Client: The target is a bacterial metal-binding protein: MDFRRSLEMSLSREEFLRLLGAAVGPFVVAGDTVRRSGGDRNWSIRLVPLADRRMGAVVVPRHRVEILLEGCSEGEAAAFMERFHRGFLRGGG

My starting antibody Fv, numbered sequentially along each chain, is: VH: EVQLVESGGGLVQPGGSLRLSCAASGFTSGNTFYHWVRQAPGKGLEWVASITTNGIMKSYADSVKGRFTISADTSKNTAYLQMNSLRAEDTAVYYCARQVRLSKKNSLMYWGQGTLVTVSS VL: DIQMTQSPSSLSASVGDRVTITCRASQSSSSRVAWYQQKPGKAPKLLIYSTDKLQSGVPSRFSGSRSGTDFTLTISSLQPEDFATYYCQQSFFSIFFELTFGQGTKVEIK

Predicted complex (target, then binder):
């Protein structure tokens, strides 16, 4: 089954990629898309820039993060999303 | 000792705006989520939006996407819900809620008292 | 898009009765369900987390269980203070996006 999730994230592309690697393992970047590194592609993520938010003198980058999980069970999708959430909950905080 | 206090509700005309606040106190360390859940008069509970306490991840119900913006100020232990382009169907008591730990997965142990938003001509 | 269908919408029962309330998830999943009690004019109160685990301070007459996509809250012996509206709640992909509540079940005491 294919599972799709879209969420908004308030961080730069650079910080997203750094945290992503720690959260879900190695990946390959192709344009606006990030894919699992290795043979079978179980997940891909598309980063869509959004208008920055200004908070005083600080510019806060924003992205729509579009996650696609291909050829996986609900259990596998839930496990991936749990790792993803935990990795980004620990970051920035 | 743990407390969530909502504020900012009131009467507003259709098309108007309000900003709700959820002030948190007594929570220990660890990143979790703030959740906004609303309840129209005589109706059930409806999830509205969520944000991590560090402000990085956000999600919205389809009914409010594009009109509502959730944010968090970590230094003030406060979450906000900016509500624009308000409609009569947004009339509800708005609750702020938080889970205890990620290990208790999606269970909302802490709730505020709610703040009433009325959208009426 | 996950839906929780809660039944019945209301019921009347006597003190001492066994009461069951059911929520059905629209899809089979590894989801866990929480149950809440809400009294008029008050915020919801957590009763059960992770489908069958009793929250601290909640009387042991409350219990939760699962059969397939059906999740059940049981009150083994209804007490006068148990008249309230009960909600189930779950989140797809486990951590906390897109929380979904059932429609609620109002329990009235005869």
């Amino acid at each position: 089954m294919d599972f799709r999730r879209s969420l908004e994230m308030s961080l730069s592309r650079e910080e997203f990629l750094r945290l992503l690697g720690a959260a879900v393992g190695p990946f390959v970047v192709a344009g606006d898309t990030v894919r699992r590194s290795g043979g079978d592609r179980n997940w891909s993520i598309r980063l869509v820039p959004l208008a920055d938010r200004r908070m005083g003198a600080v510019v806060v980058p924003r992205h729509r993060v579009e996650i696609l999980l291909e050829g996986c069970s609900e259990g596998e999708a839930a496990a991936f999303m749990e790792r993803f959430h935990r990795g980004f909950l620990r970051g920035g905080g | 000792e743990v407390q969530l206090v909502e504020s900012g509700g009131g009467l507003v005309q259709p098309g108007g705006s309000l900003r709700l606040s959820c002030a948190a106190s007594g929570f220990t360390s660890g990143n979790t989520f703030y959740h906004w859940v609303r309840q129209a008069p005589g109706k059930g509970l409806e999830w509205v939006a969520s944000i991590t306490t560090n402000g990085i991840m956000k999600s919205y119900a389809d009914s409010v996407k594009g009109r509502f913006t959730i944010s968090a100020d970590t230094s003030k232990n406060t979450a906000y819900l900016q509500m624009n382009s308000l409609r009569a169907e947004d009339t509800a008591v708005y609750y702020c809620a938080r889970q205890v730990r990620l290990s208790k997965k999606n269970s909302l142990m802490y709730w505020g008292q709610g703040t009433l938003v009325t959208v009426s001509s | 898009d996950i839906q929780m269908t809660q039944s019945p919408s209301s019921l009347s029962a006597s003190v001492g009765d066994r009461v069951t309330i059911t929520c059905r998830a629209s899809q089979s999943s590894s989801s866990r369900v929480a149950w809440y009690q809400q009294k008029p004019g008050k915020a919801p109160k957590l009763l059960i987390y992770s489908t069958d685990k009793l929250q601290s301070g909640v009387p042991s007459r409350f219990s939760g269980s699962r059969s397939g996509t059906d999740f059940t809250l049981t009150i083994s012996s209804l007490q006068p203070e148990d008249f309230a509206t009960y909600y189930c709640q779950q989140s797809f992909f486990s951590i906390f996006f897109e929380l979904t509540f059932g429609q609620g079940t109002k329990v009235e005491i005869k």

Consultant: All structures and binding effects here are computed, not measured.

Client: Briefly, what do light S28H, F92E and S94R do to binding?

Consultant: Essentially nothing, as predicted. Light R94 rests against target A78 and forms a salt bridge with E82, while light E92 loses the phenylalanine's contact with target F3. Gain and loss may cancel. Light H28 makes no lasting contact, and the starting design remains the incumbent.

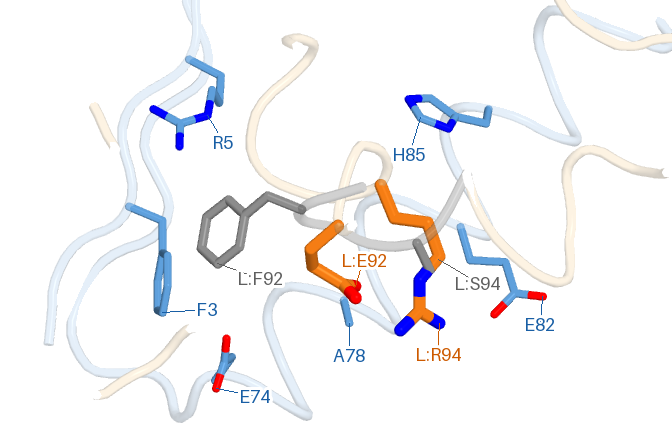
Light S94R and F92E near target F3, A78 and E82, with old side chains gray, new ones orange and target residues blue. These views use one predicted model apiece and draw its polar contacts as dashes; only those that persist from model to model count as bonds in the text.

Client: Would ordering heavy M57E with light S29I and F93L give me a better binder?

Consultant: No, a far worse one is predicted. Heavy M57 lies against target L7, M9, H85 and F88, and light F93 against target F3, R5, A77, A78 and M81. The variant has no reliable placement, so its contacts are unknown. Putting a charge into the methionine's largely hydrophobic site is a plausible cause.

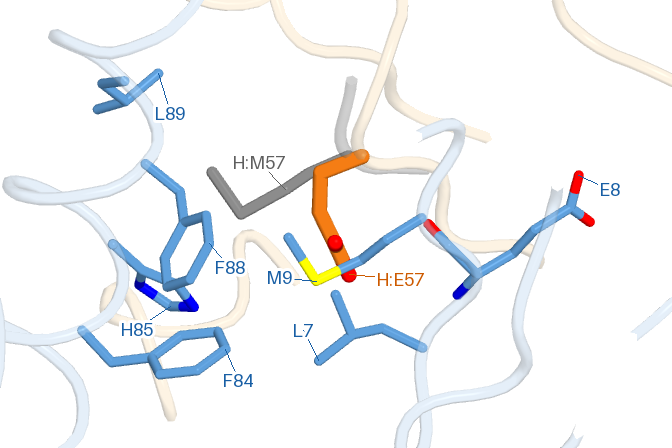
Heavy M57E, overlaid on the earlier pose, beside target L7, M9, H85 and F88.

Client: How does heavy L102K with light F93L and I95N compare with the incumbent?

Consultant: Its predicted affinity is a close match. Heavy K102 lets go of target R86 and L89, light N95 leaves target E82, and light L93 keeps only target A78. The contacts don't explain why these losses cost so little.

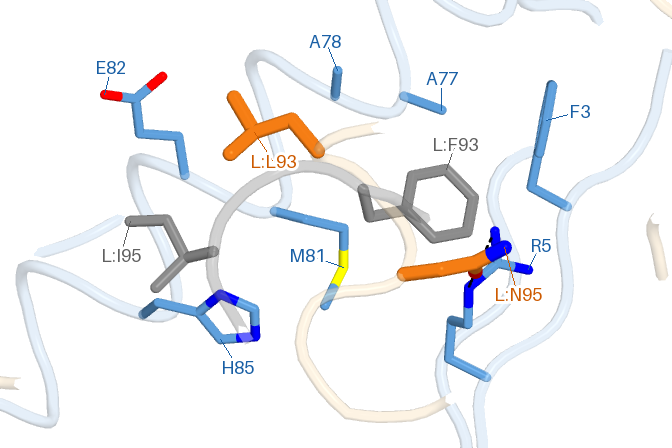
Light F93L and I95N with target F3, A78, M81 and E82.

Client: Is heavy T52S with light F96L and F97L an upgrade or a downgrade?

Consultant: A large predicted upgrade, and the new incumbent. Light L96 settles against target H85, which the phenylalanine only grazed, and light 97 shifts from target H85 to L7. Light S28 gains a hydrogen bond to target E74, while heavy S52 eases away from target L89. The smaller leucines may seat light CDR3 better between the target's helix and strand, though no substitution can be credited alone.

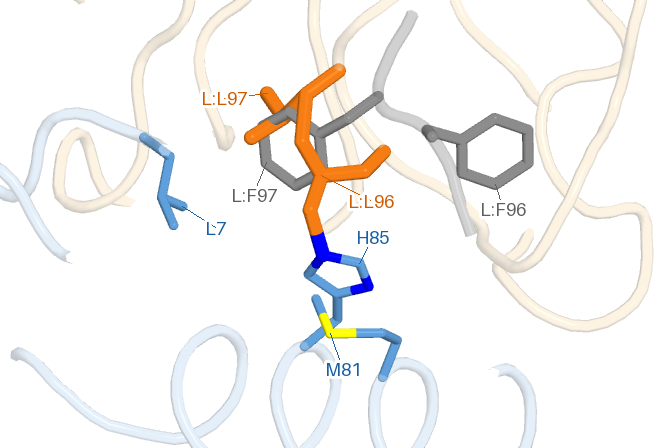
Light F96L and F97L with target L7, M81 and H85.

Client: Do heavy F33Y and I56Y make it a weaker binder?

Consultant: Yes, weaker in the prediction. Heavy Y33 keeps target L89 and adds a hydrogen bond to H85. Heavy Y56 keeps target S10 and L11 and also reaches E15, L19, G91 and G92. These extra contacts may not repay the cost of accommodating more bulk and taking hydroxyls out of water.

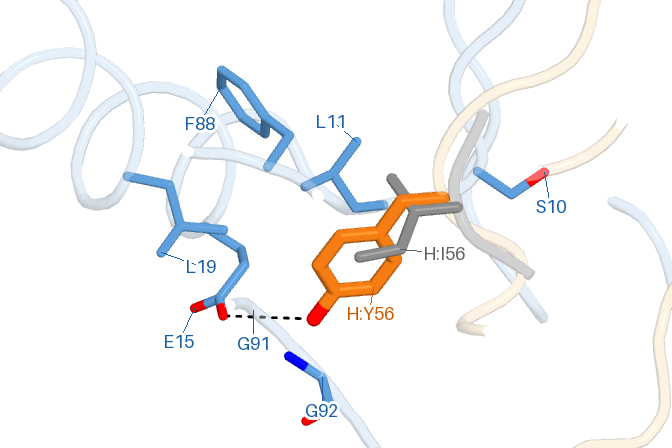
Heavy I56Y with target S10, L11, E15 and L19.

Client: Sum up the effect of heavy N31Q with light S94Y.

Consultant: No appreciable change is predicted. Heavy Q31 still touches target L89 but loses the hydrogen bond to its backbone. Light Y94 adds target F3 and A78 to the serine's contact with M81, without net benefit.

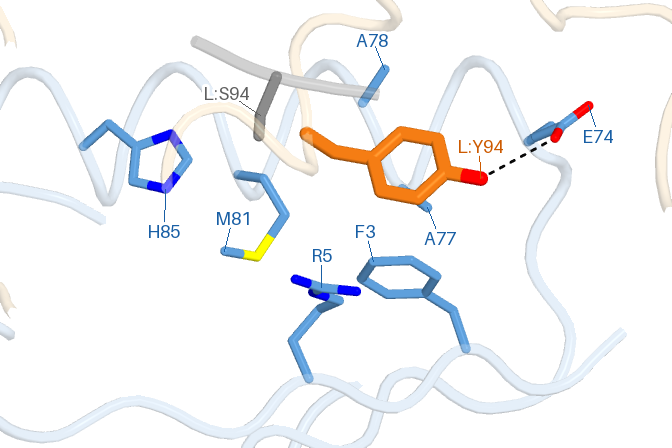
Light S94Y with target F3, A78 and M81.

Client: Would heavy I56L and S103F with light F92A be a better order?

Consultant: No, expect a worse binder. Heavy L56 retains the backbone hydrogen bond to target S10 but loses L11, suggesting that side-chain shape matters here. Light A92 gives up only faint contacts. Heavy F103 gains packing against target E82, H85 and R86, which doesn't rescue the variant.

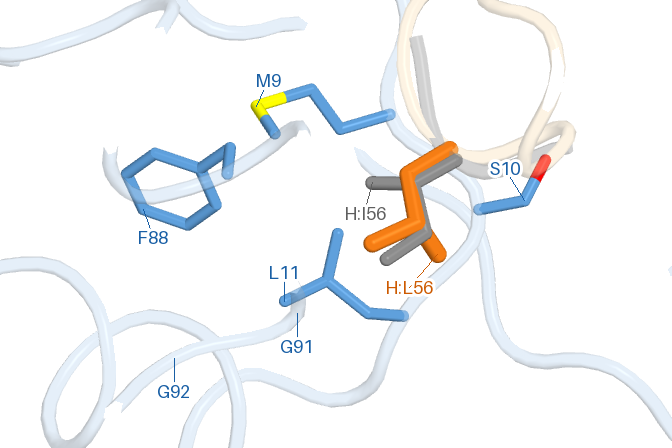
Heavy I56L with target M9, S10 and L11.

Client: Where does heavy L102I with light F92P and L96F stand against the incumbent?

Consultant: About level in computed affinity. Heavy I102 loses target R86 and L89, light F96 loses target H85, and light P92 stays marginal. Since restoring this phenylalanine is tolerated, light L96 probably doesn't account for the earlier gain by itself.

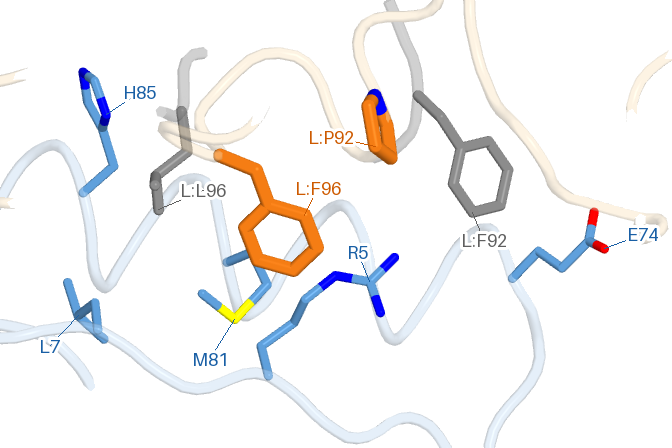
Light L96F and F92P with target R5, E74 and H85.

Client: Heavy K58L with light F93L: upgrade or downgrade?

Consultant: A predicted upgrade, and both substitutions carry forward. Heavy L58 keeps the lysine's backbone hydrogen bond and packing with target E8, while removing a positive charge that sits near target R53 in the starting design. Light L93 touches target F3, R5, A77 and A78, where the preceding incumbent's phenylalanine reaches only A78. Either could help, although light F93L brings no net gain in its earlier combinations.

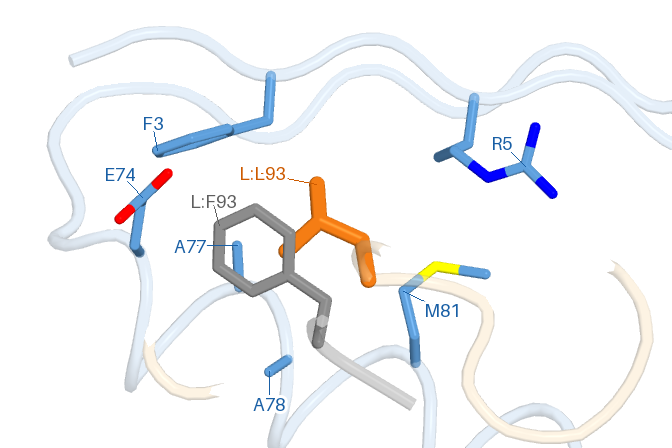
Light F93L with target F3, R5, A77 and A78.

Client: Do heavy M57E and L58K weaken binding?

Consultant: Yes, modelled binding is weaker. Heavy E57 hydrogen-bonds to target H85 but loses L7 and L89, and light L93 and L96 lose packing too. Heavy K58 forms a salt bridge with target E8. Glutamate probably suits the hydrophobic site poorly, but undoing the leucine may also contribute.

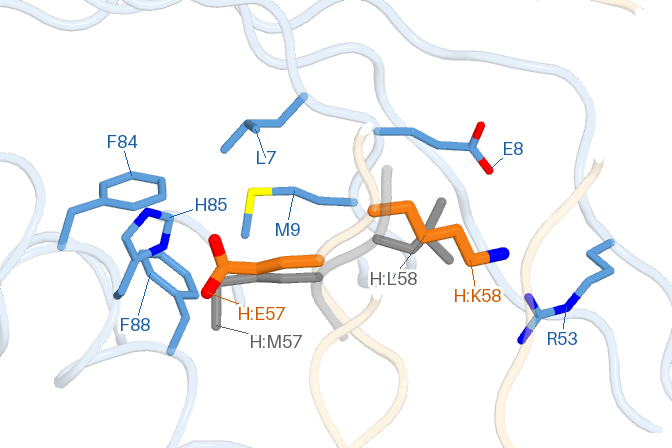
Heavy M57E and L58K with target L7, E8, M9 and H85.

Client: Give me a short verdict on heavy N31Y, M57I and L58D.

Consultant: A steep predicted decline. Heavy I57 retains only target M9, so hydrophobicity without methionine's reach seems insufficient. Heavy D58 forms salt bridges with target R53 and R62 but sits close to the like-charged E8. Heavy Y31 adds target R90. Lost packing and charge repulsion could both be responsible.

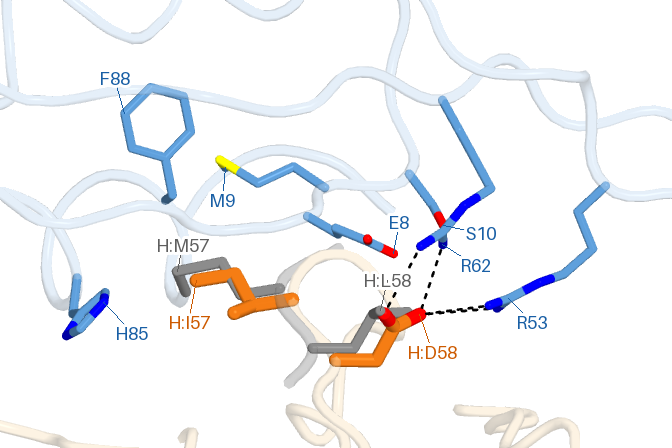
Heavy M57I and L58D with target E8, M9, R53 and R62.

Client: Would ordering heavy L58M with light S29A and S94D get me a better binder?

Consultant: No, a roughly equivalent one is expected. Heavy M58 holds target E8 as leucine does, suggesting that either nonpolar side chain serves. Light 29 still just brushes target E74, and light D94 has no stable partner.

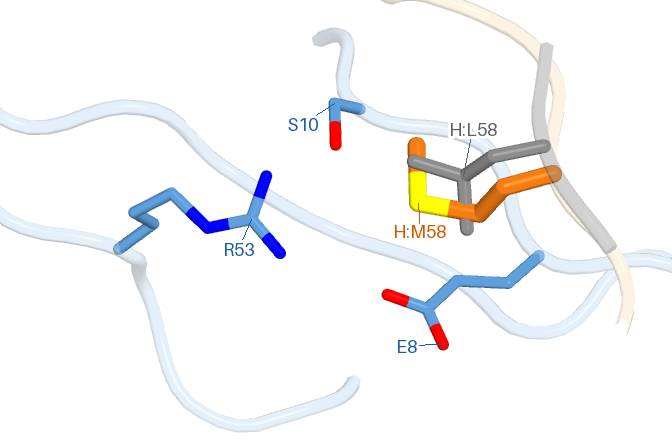
Heavy L58M with target E8, S10 and R53.

Client: How do heavy F33Y and I56Q with light F92L compare with the incumbent?

Consultant: They fall far short in predicted affinity. Heavy Y33 again hydrogen-bonds to target H85, heavy Q56 keeps target S10 and L11, and light L92 loses target E74. These contacts hardly explain so large a drop, though added polarity beside target L11 and L89 may be costly.

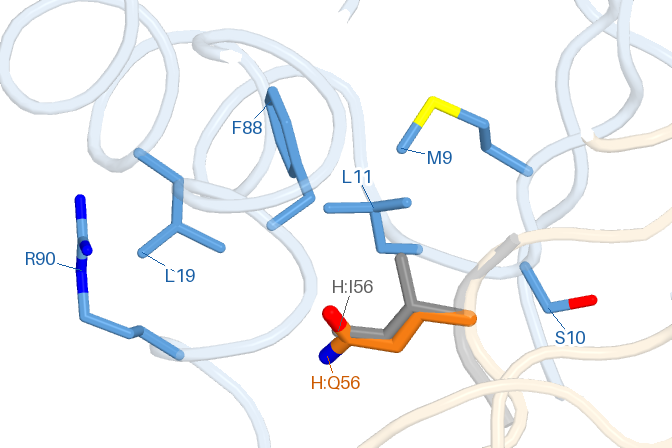
Heavy I56Q with target M9, S10 and L11.

Client: Are light I95Y and E98Y an upgrade or a downgrade?

Consultant: Neither; the prediction is a sideways move. Light Y98 loses the salt bridge to target R5, while light Y95 comes to lie against that arginine, perhaps compensating.

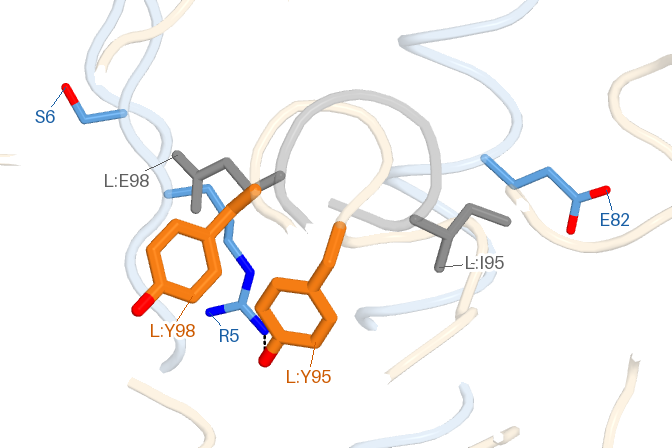
Light I95Y and E98Y with target R5, S6 and E82.

Client: Does heavy N31L with light S28R and L96T weaken the binder?

Consultant: No, computed binding is about unchanged. Heavy L31 loosens its contact with target L89, light T96 does likewise with target H85, and light 28 still only skims target E74. These positions appear tolerant.

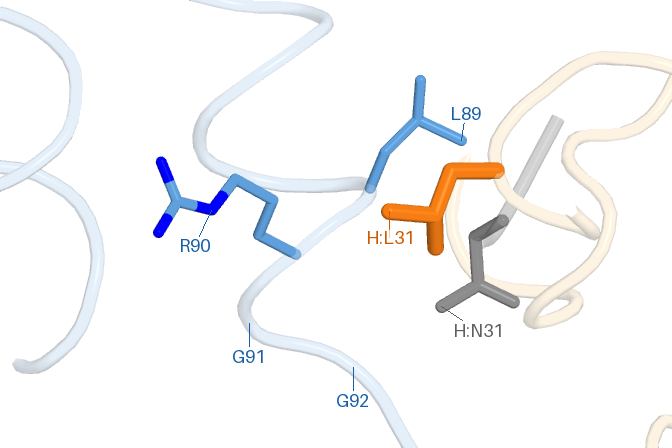
Heavy N31L with target L89 and R90.

Client: In brief, what is the consequence of light L93P and I95L?

Consultant: Practically none is predicted. Light P93 gives up the leucine's packing against target F3, R5, A77 and A78. New contacts may offset that, as light L95 meets target R5 and light S30 hydrogen-bonds to target E74.

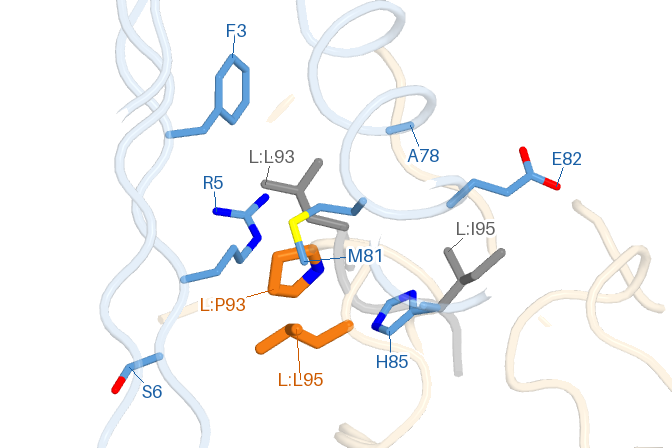
Light L93P and I95L with target F3, R5 and A78.

Client: Would heavy I56W and M57D give me a better binder than I have now?

Consultant: No, a much worse one by prediction. The incumbent's residues cover target L7, M9, L11, H85, F88 and L89, whereas no dependable arrangement emerges for the variant. A bulky ring beside a short, charged side chain probably fits that surface badly.

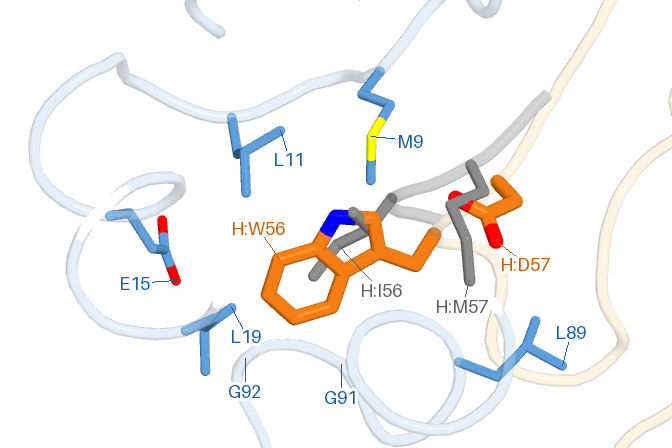
Heavy I56W and M57D with target M9, L11 and L89.

Client: How do heavy N31V and F33M measure up to the incumbent?

Consultant: Their modelled affinity is far lower. Heavy V31 maintains contact with target L89, but heavy M33 scarcely reaches it, and heavy I56 loses target L11. Since heavy 31 tolerates glutamine and leucine in other variants, losing the aromatic ring is the likelier cause.

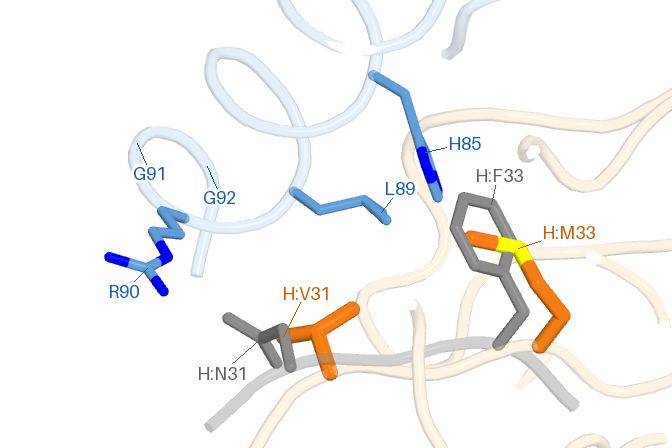
Heavy N31V and F33M with target H85, L89 and R90.

Client: Which design comes out best overall?

Consultant: The one carrying heavy T52S and K58L with light F93L, F96L and F97L. It has a confidently modelled interface and is predicted to bind far better than the start: VH: EVQLVESGGGLVQPGGSLRLSCAASGFTSGNTFYHWVRQAPGKGLEWVASISTNGIMLSYADSVKGRFTISADTSKNTAYLQMNSLRAEDTAVYYCARQVRLSKKNSLMYWGQGTLVTVSS VL: DIQMTQSPSSLSASVGDRVTITCRASQSSSSRVAWYQQKPGKAPKLLIYSTDKLQSGVPSRFSGSRSGTDFTLTISSLQPEDFATYYCQQSFLSILLELTFGQGTKVEIK

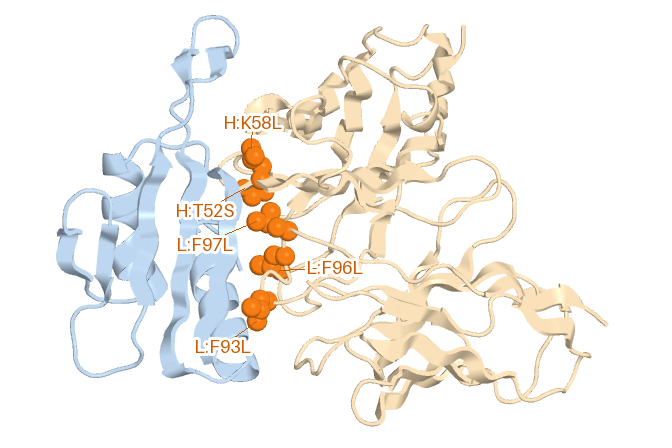
The final complex, with the target pale blue, the binder pale orange and side chains that differ from the start as orange spheres.

Client: What does this target want from a binder?

Consultant: The predictions favor backbone pairing supported by well-fitted hydrophobic side chains. Heavy 56 and 58 make backbone hydrogen bonds with target S10 and E8. Between them, the long, flexible heavy M57 spans target L7, M9, H85, F88 and L89, while heavy I56 covers target L11 and heavy F33 covers target L89. Every variant replacing one of those three side chains fares worse, though always with other substitutions present.

They also favor leucine or methionine at heavy 58, and the combination of serine at heavy 52 with leucines at light 96 and 97, the leucines facing target H85 and L7. Light 92 to 96, light 98, and heavy 31 and 102 each accept some change.

Avoid acidic or shorter branched residues at heavy 57, bulkier or polar ones at heavy 56, replacement of heavy F33, and probably aspartate at heavy 58. Extra hydrogen bonds and salt bridges are no guarantee of better predicted binding.